Scientist: The target is the C-terminal region of ketopantoate reductase PanE/ApbA, from the Terrabacteria group: MLNVGVNQTCMVYGTTYGGVINEEEPHRTFISAMREVIAVANAEGIALSEKELNMYVSLIASLQPDLMPSMAQDRINKKPCEVDAFSGKLIELAERHGLHVPVNRFLNRQAKEIESEYI

The starting binder is a nanobody, numbered sequentially rather than by an antibody scheme: EVQLVESGGGLVQPGGSLRLSCAASGYTGTFFVMGWYRQAPGKGREFVAAIFDFGSADYADSVKGRFTISRDNSKNTVYLQMNSLRAEDTAVYYCAAYETYGGINEYWGQGTQVTVSS

A model of the two together, with the target as the first chain:
Amino acid sequence: MLNVGVNQTCMVYGTTYGGVINEEEPHRTFISAMREVIAVANAEGIALSEKELNMYVSLIASLQPDLMPSMAQDRINKKPCEVDAFSGKLIELAERHGLHVPVNRFLNRQAKEIESEYI
Amino acid sequence: EVQLVESGGGLVQPGGSLRLSCAASGYTGTFFVMGWYRQAPGKGREFVAAIFDFGSADYADSVKGRFTISRDNSKNTVYLQMNSLRAEDTAVYYCAAYETYGGINEYWGQGTQVTVSS
Repeated sequence: MLNVGVNQTCMVYGTTYGGVINEEEPHRTFISAMREVIAVANAEGIALSEKELNMYVSLIASLQPDLMPSMAQDRINKKPCEVDAFSGKLIELAERHGLHVPVNRFLNRQAKEIESEYI
Repeated sequence: EVQLVESGGGLVQPGGSLRLSCAASGYTGTFFVMGWYRQAPGKGREFVAAIFDFGSADYADSVKGRFTISRDNSKNTVYLQMNSLRAEDTAVYYCAAYETYGGINEYWGQGTQVTVSS
């Protein structure tokens, strides 16, 4: 779960760790997607909270700002990505618990559309 | 208190059109996401469409090409233009607003009935 928000957000926006931390729209999307992950994890009996989110954000902010996670690199290299391994599973779990995850659904759809352009 | 009020539902023949509106009151900001869900008799609530405050929209596969979501951020209002309606579109349509500032907050309307029948 720790990679879902940053990987997909960087891929969809074509940006870096620095972009997801410092640019308003990628940042809002990243944080919102992570809060959805926390809600689903809690429904699955996994103890996550805003504390873990804040620690993860601090970690990402400490990385070199020009670096990219694997899904964003896949976009640059025009390789198929693992979108169903990240947000697809989250969406499935959310539906089982009656939870709504519109930000992760958006990221999943956008990643699939990006991938469809190079197949 | 935040309230969402839907309008525009009704009875229509197959192939017809309806336009749903949903106005939010009691909220001074702009919702990050607004959207529509629907629930047919005997079924769970299903995603129809969503639109972000930055303008991007997302649609369920079953409605792509027939439904168009739009919003007016200055009025905190979301719209759903439904064209080429089918019997399978019959459901109660619920407006939703979604705010993630300071945690996740979901707001739901009371629902408006859409019936597609010959």

Where does it sit?

Colleague: On a mostly helical surface, where the target's nonpolar Pro102, Val103 and Phe106 lie among charged residues such as Glu25, Arg28, Arg35, Glu36 and Arg109. All three binding loops, CDR1 to CDR3, take part, along with some framework. The structures and effects on binding are all computed, so treat them as plausible guesses rather than measurements.

Scientist: With that as the baseline, what does Asp58 to Gln in the binder's CDR2 do?

Colleague: It is predicted to impair binding, so Asp58 stays. The aspartate lies against the target's Phe106 and forms a salt bridge with Arg109. Neutral glutamine cannot supply that charge pairing, a likely reason for the loss, though its placement is too uncertain to describe.

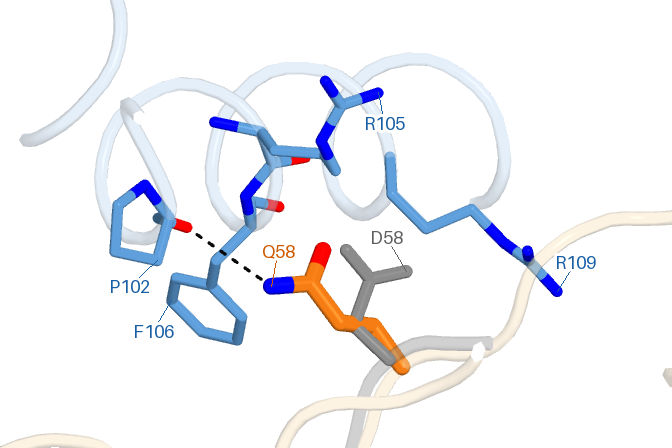
Asp58 to Gln, with the old side chain in gray, the new in orange, and target residues including Phe106 and Arg109 in blue. Throughout, dashed lines are the polar contacts of just the one model drawn; the text follows the consensus of the predictions, so the two can differ.

Scientist: What about Phe52 to Leu in CDR2, with Tyr101 to Glu in CDR3?

Colleague: That is a large predicted gain, and it becomes the baseline. Leu52 keeps the ring's contact with target Phe106 but gives up Val103, while either residue at 101 only grazes target Arg35. Elsewhere, the binder's Thr30 gains a backbone hydrogen bond to Arg28, its Phe32 reaches Thr29, and its Phe47 moves from Arg105 to Arg109. Smaller leucine may let the binder settle better, but neither substitution can be credited alone.

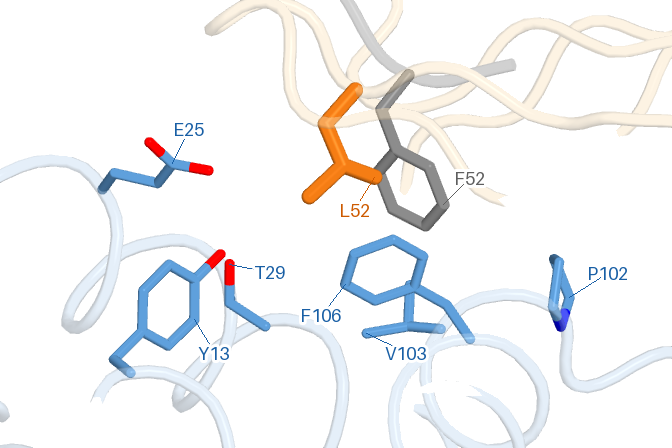
Phe52 to Leu, with target residues including Val103 and Phe106.

Scientist: And Phe54 to Tyr, also in CDR2?

Colleague: The design scores level with the baseline, which keeps Phe54. Both rings rest against the target's Glu24, Glu25 and Arg28, so the added hydroxyl seems to contribute little.

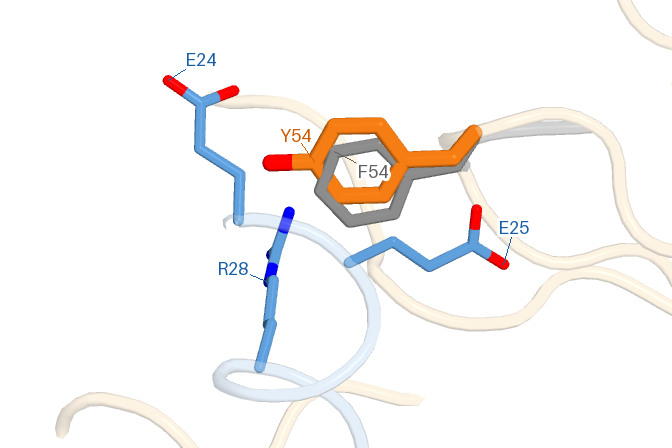
Phe54 to Tyr beside target Glu24, Glu25 and Arg28.

Scientist: How does Tyr98 to Met in CDR3 fare?

Colleague: It scores far below the baseline. Tyrosine hydrogen-bonds to target Glu36 and fits against Glu36, Pro102 and Val103. Methionine retains only Pro102, and the salt bridge from binder Glu99 to target Arg28 also disappears. A flexible, nonpolar chain apparently cannot replace a rigid ring with a polar tip.

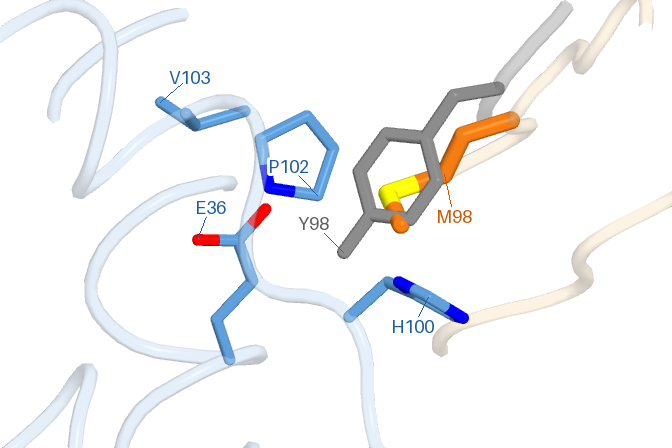
Tyr98 to Met among target Glu36, His100, Pro102 and Val103.

Scientist: And its neighbor, Glu99 to Thr?

Colleague: That design is expected to be a weaker binder. The salt bridge to target Arg28 goes, and the short, neutral threonine finds no lasting partner. Binder Asp58 also ends up near the similarly charged Glu113 of the target. Both changes could contribute, and Glu99 stays.

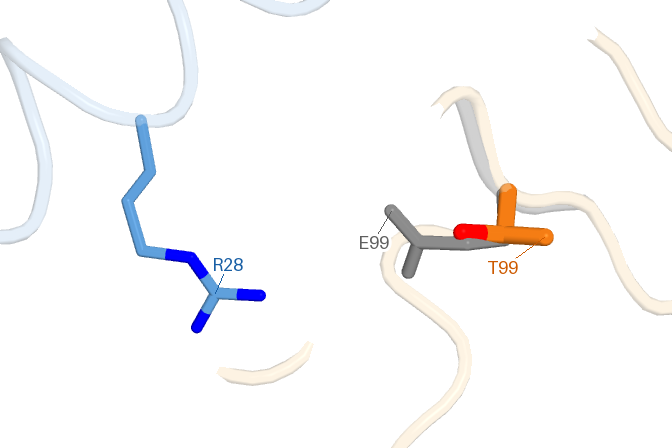
Glu99 to Thr beside target Arg28.

Scientist: What happens with Thr30 to Tyr in CDR1?

Colleague: Predicted binding is essentially unchanged, so Thr30 remains. Tyrosine only brushes target Arg28, where threonine has a backbone hydrogen bond. That suggests the bond is dispensable.

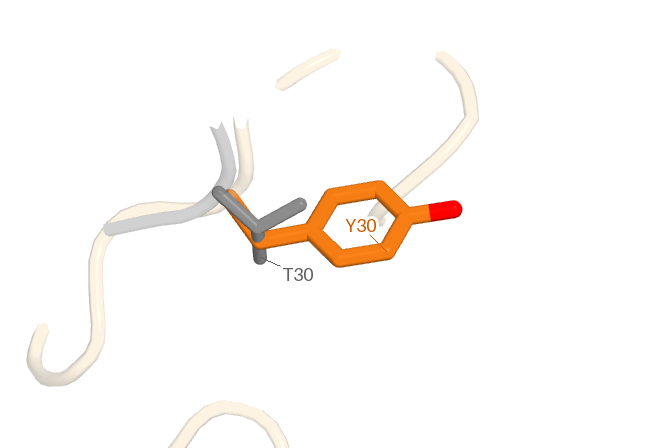
Thr30 to Tyr, with no target residue near enough to be drawn.

Scientist: Suppose a CDR3 charge is reversed, Glu101 to Arg.

Colleague: It scores about the same, and Glu101 is retained. Glutamate hardly meets target Arg35, while arginine brings a positive charge near target Arg28, and the binder's Thr30 bond is lost. Perhaps this position is exposed enough for water to soften the repulsion.

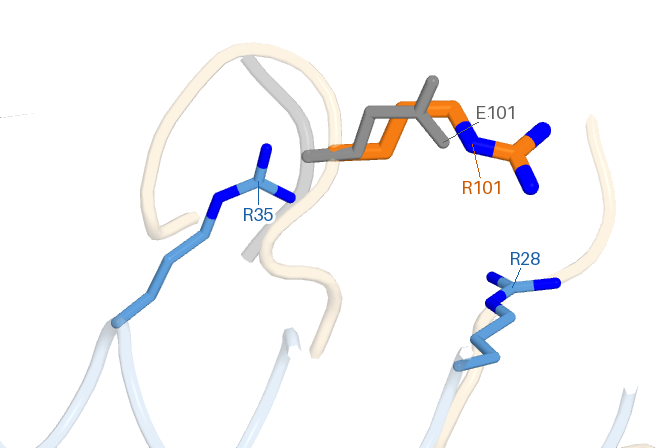
Glu101 to Arg near target Arg28 and Arg35.

Scientist: What about Phe32 to Tyr in CDR1, plus Glu106 to Arg in CDR3?

Colleague: The pair is a predicted loss and is dropped. Phe32 touches the target's Arg28, Thr29, Ser32 and Val103. Tyr32 leaves Arg28 and Thr29, reaches Pro102 and hydrogen-bonds to Glu36, while the binder shifts and its Tyr98 loses Glu36. Binder Arg106 still touches target His100 but lacks glutamate's hydrogen bond to it. Competition for Glu36 or that missing bond could be responsible.

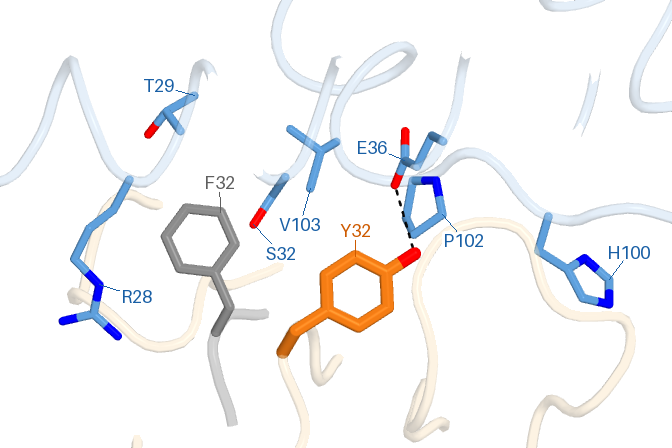
Phe32 to Tyr, with target residues including Arg28, Ser32, Glu36 and Val103.

Scientist: And Tyr98 to Arg with Ile104 to Thr, both in CDR3?

Colleague: Together they are predicted to impair binding greatly, so neither is kept. Arg98 forms a salt bridge with target Glu36 and still meets Pro102, but loses Val103. Thr104 rests on target Arg35, which isoleucine only skims, and the binder shifts position. A new salt bridge evidently does not guarantee a better fit, though the two substitutions cannot be separated here.

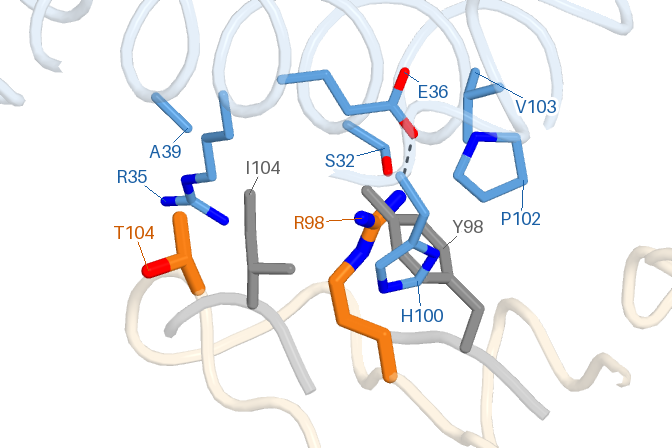
Tyr98 to Arg and Ile104 to Thr, with target residues including Arg35, Glu36, Pro102 and Val103.

Scientist: What does Ser56 to Arg in CDR2 do?

Colleague: It scores above the baseline and replaces it. Serine hydrogen-bonds to target Glu25. Arginine makes a salt bridge there and lays its long chain against the target's Val12, Tyr13 and Phe106, while binder Ala50 also gains contact with Phe106. Reach and positive charge together probably suit this patch, where an acid borders nonpolar surface.

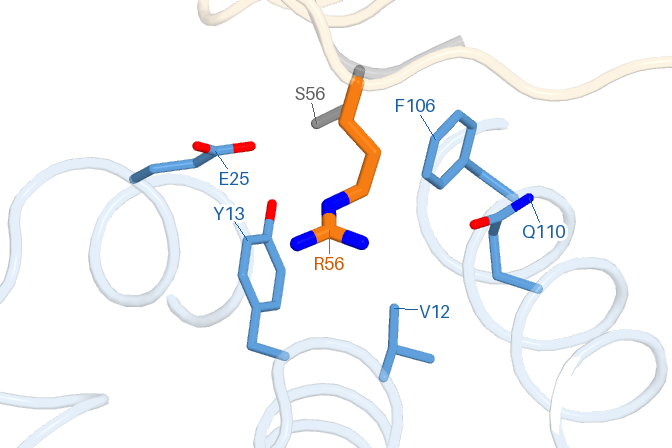
Ser56 to Arg among target Val12, Tyr13, Glu25, Phe106 and Gln110.

Scientist: How about exchanging aromatics, Phe32 to Trp and Tyr98 to Phe?

Colleague: That gives a large predicted loss, and the baseline holds. Trp32 keeps target Arg28 and Ser32 but loses Thr29 and Val103. Phe98 touches target His100 and Pro102, leaves Val103, and has no hydroxyl for Glu36. Excess bulk at 32, the missing hydroxyl, or both may be to blame.

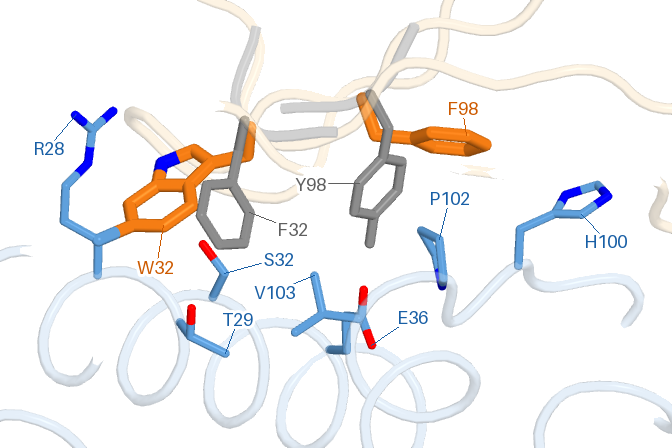
Phe32 to Trp and Tyr98 to Phe, with target residues including Thr29, Ser32, Glu36 and Val103.

Scientist: And Val33 to Leu in CDR1, with Ala57 to Thr in CDR2?

Colleague: This design is expected to be a stronger binder and becomes the baseline. Valine scarcely reaches target Val103, whereas the longer leucine sits against Pro102. Ala57 only skirts target Phe106 and Gln110, but Thr57 has a backbone hydrogen bond to Gln110. Framework Tyr37 also settles against target His100. Both positions seem to close small gaps, although their separate shares are unknown.

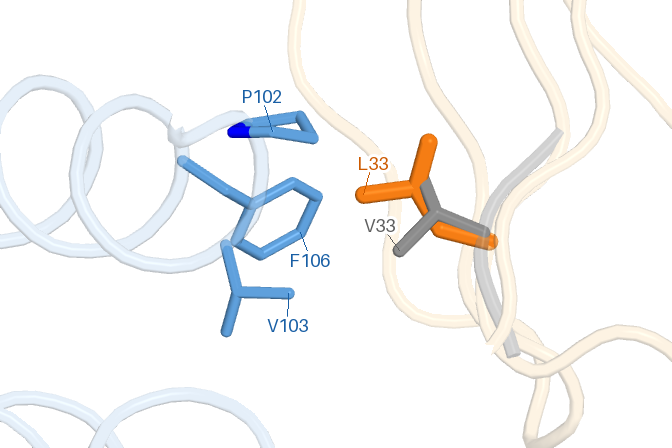
Val33 to Leu beside target Pro102, Val103 and Phe106.

Scientist: What follows from Leu33 to Thr with Arg56 to Lys?

Colleague: A predicted loss, so both are discarded. Thr33 loses target Pro102 and has no consistent contact. Lys56 keeps target Tyr13 and Phe106 but loses Val12 and the Glu25 salt bridge. Lysine may lack the reach and broad charged tip needed here, though the change at 33 could also explain the result.

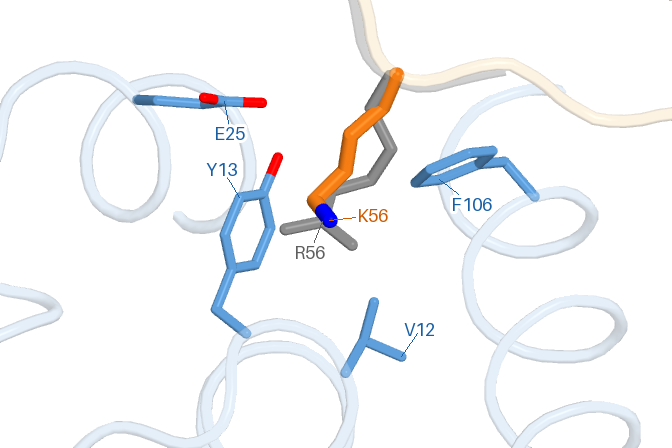
Arg56 to Lys among target Val12, Tyr13, Glu25 and Phe106.

Scientist: What about Tyr98 to Trp on its own?

Colleague: It scores below the baseline, so tyrosine stays. Tryptophan still hydrogen-bonds to target Glu36 and touches Pro102, but trades Val103 for His100. Binder Leu33 gains target Val103 and Phe106 without rescuing the design. I infer that ring shape matters as well as the hydrogen bond.

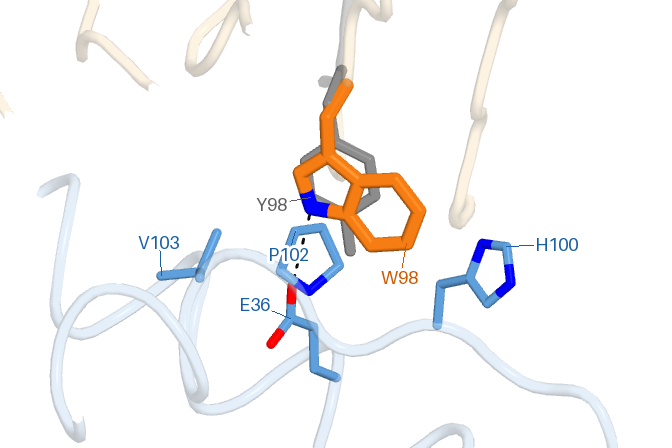
Tyr98 to Trp among target Glu36, His100, Pro102 and Val103.

Scientist: And Leu33 to Val together with Arg56 to Ile?

Colleague: The design is expected to be a much weaker binder and is set aside. Val33 gives up target Pro102. Ile56 touches target Tyr13, Glu25 and Phe106, but misses Val12 and cannot form a salt bridge. Shortening both side chains and removing the charge plausibly loosens the fit.

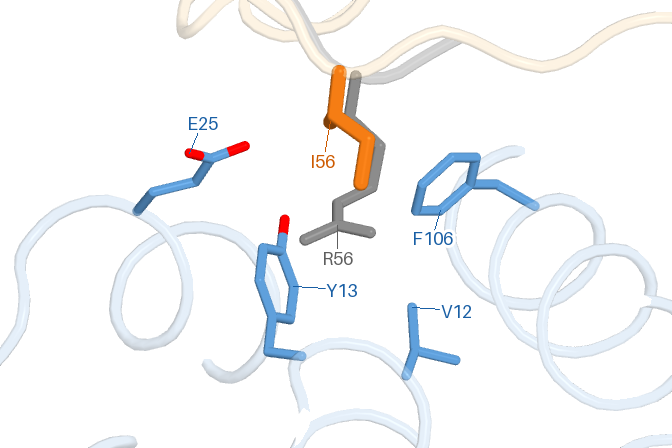
Arg56 to Ile among target Val12, Tyr13, Glu25 and Phe106.

Scientist: How does Thr100 to Arg in CDR3 turn out?

Colleague: It is predicted to impair binding severely, so Thr100 remains. Threonine hydrogen-bonds to target Ser32 and nestles against Ser32 and Arg35. Arginine gains a backbone bond to Arg35 but loses the Ser32 bond and puts its charge near both Arg28 and Arg35. Binder Glu99 also loses its salt bridge. Repulsion and crowding probably count for more here than at the loosely engaged position 101.

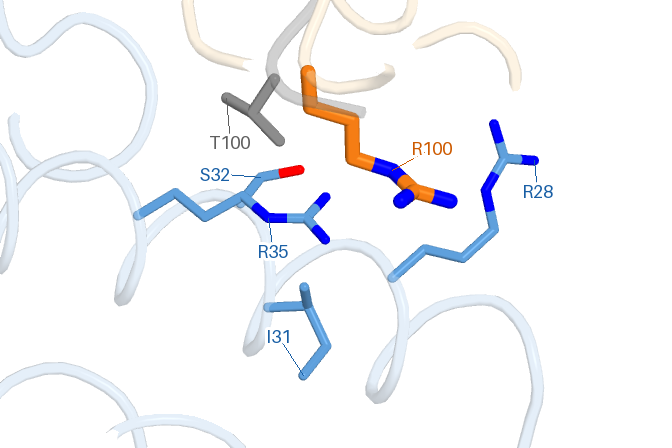
Thr100 to Arg beside target Arg28, Ile31, Ser32 and Arg35.

Scientist: And Arg56 to Ile with Ile104 to Val?

Colleague: It scores far below the baseline, which stands. Ile56 retains target Tyr13 and Phe106 but loses Val12 and Glu25, while position 104 switches from target Glu36 to Arg35. Both Ile56 designs fare badly, which points toward the missing arginine, although each carries another substitution.

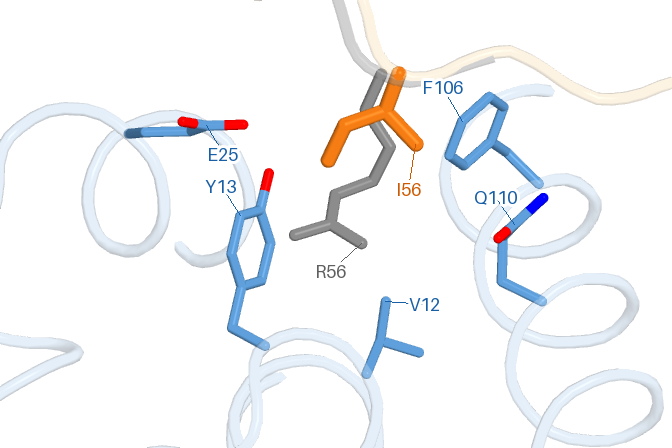
Arg56 to Ile among target Val12, Tyr13, Glu25, Phe106 and Gln110.

Scientist: Which design is best overall?

Colleague: The one carrying Val33 to Leu, Phe52 to Leu, Ser56 to Arg, Ala57 to Thr and Tyr101 to Glu: EVQLVESGGGLVQPGGSLRLSCAASGYTGTFFLMGWYRQAPGKGREFVAAILDFGRTDYADSVKGRFTISRDNSKNTVYLQMNSLRAEDTAVYYCAAYETEGGINEYWGQGTQVTVSS

It is expected to be a much stronger binder than the starting design, and its interface is predicted with confidence.

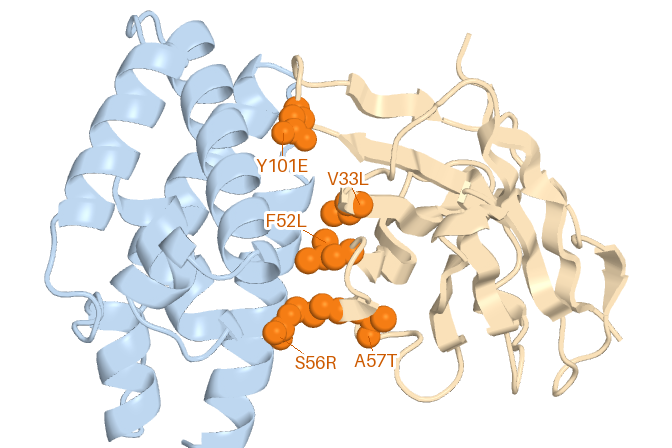
The final complex, with the target in pale blue, the binder in pale orange, and side chains that differ from the start as orange spheres.

Scientist: So what does this target want from a binder?

Colleague: The predictions favor a snug cover over the target's Pro102, Val103 and Phe106, here from the binder's Phe32, Leu33, Leu52 and Tyr98, though each leucine arrives with a second substitution. At 98, tyrosine beats methionine and tryptophan, probably because its ring fits while its hydroxyl reaches target Glu36.

Around that patch, they favor matched polar partners: a long, positive arginine at 56 for target Glu25 and its nonpolar neighbors, acids at 58 and 99 for target Arg109 and Arg28, and a small hydrogen-bonding residue at 100 for target Ser32. Binder positions 30 and 54 tolerate tyrosine, and 101 tolerates either charge.

They argue against neutralizing those acids, replacing Tyr98, or placing arginine at 100 beside the target's arginines. Less directly, since the evidence comes from paired substitutions, they also discourage enlarging Phe32 or trading Arg56 for lysine or isoleucine.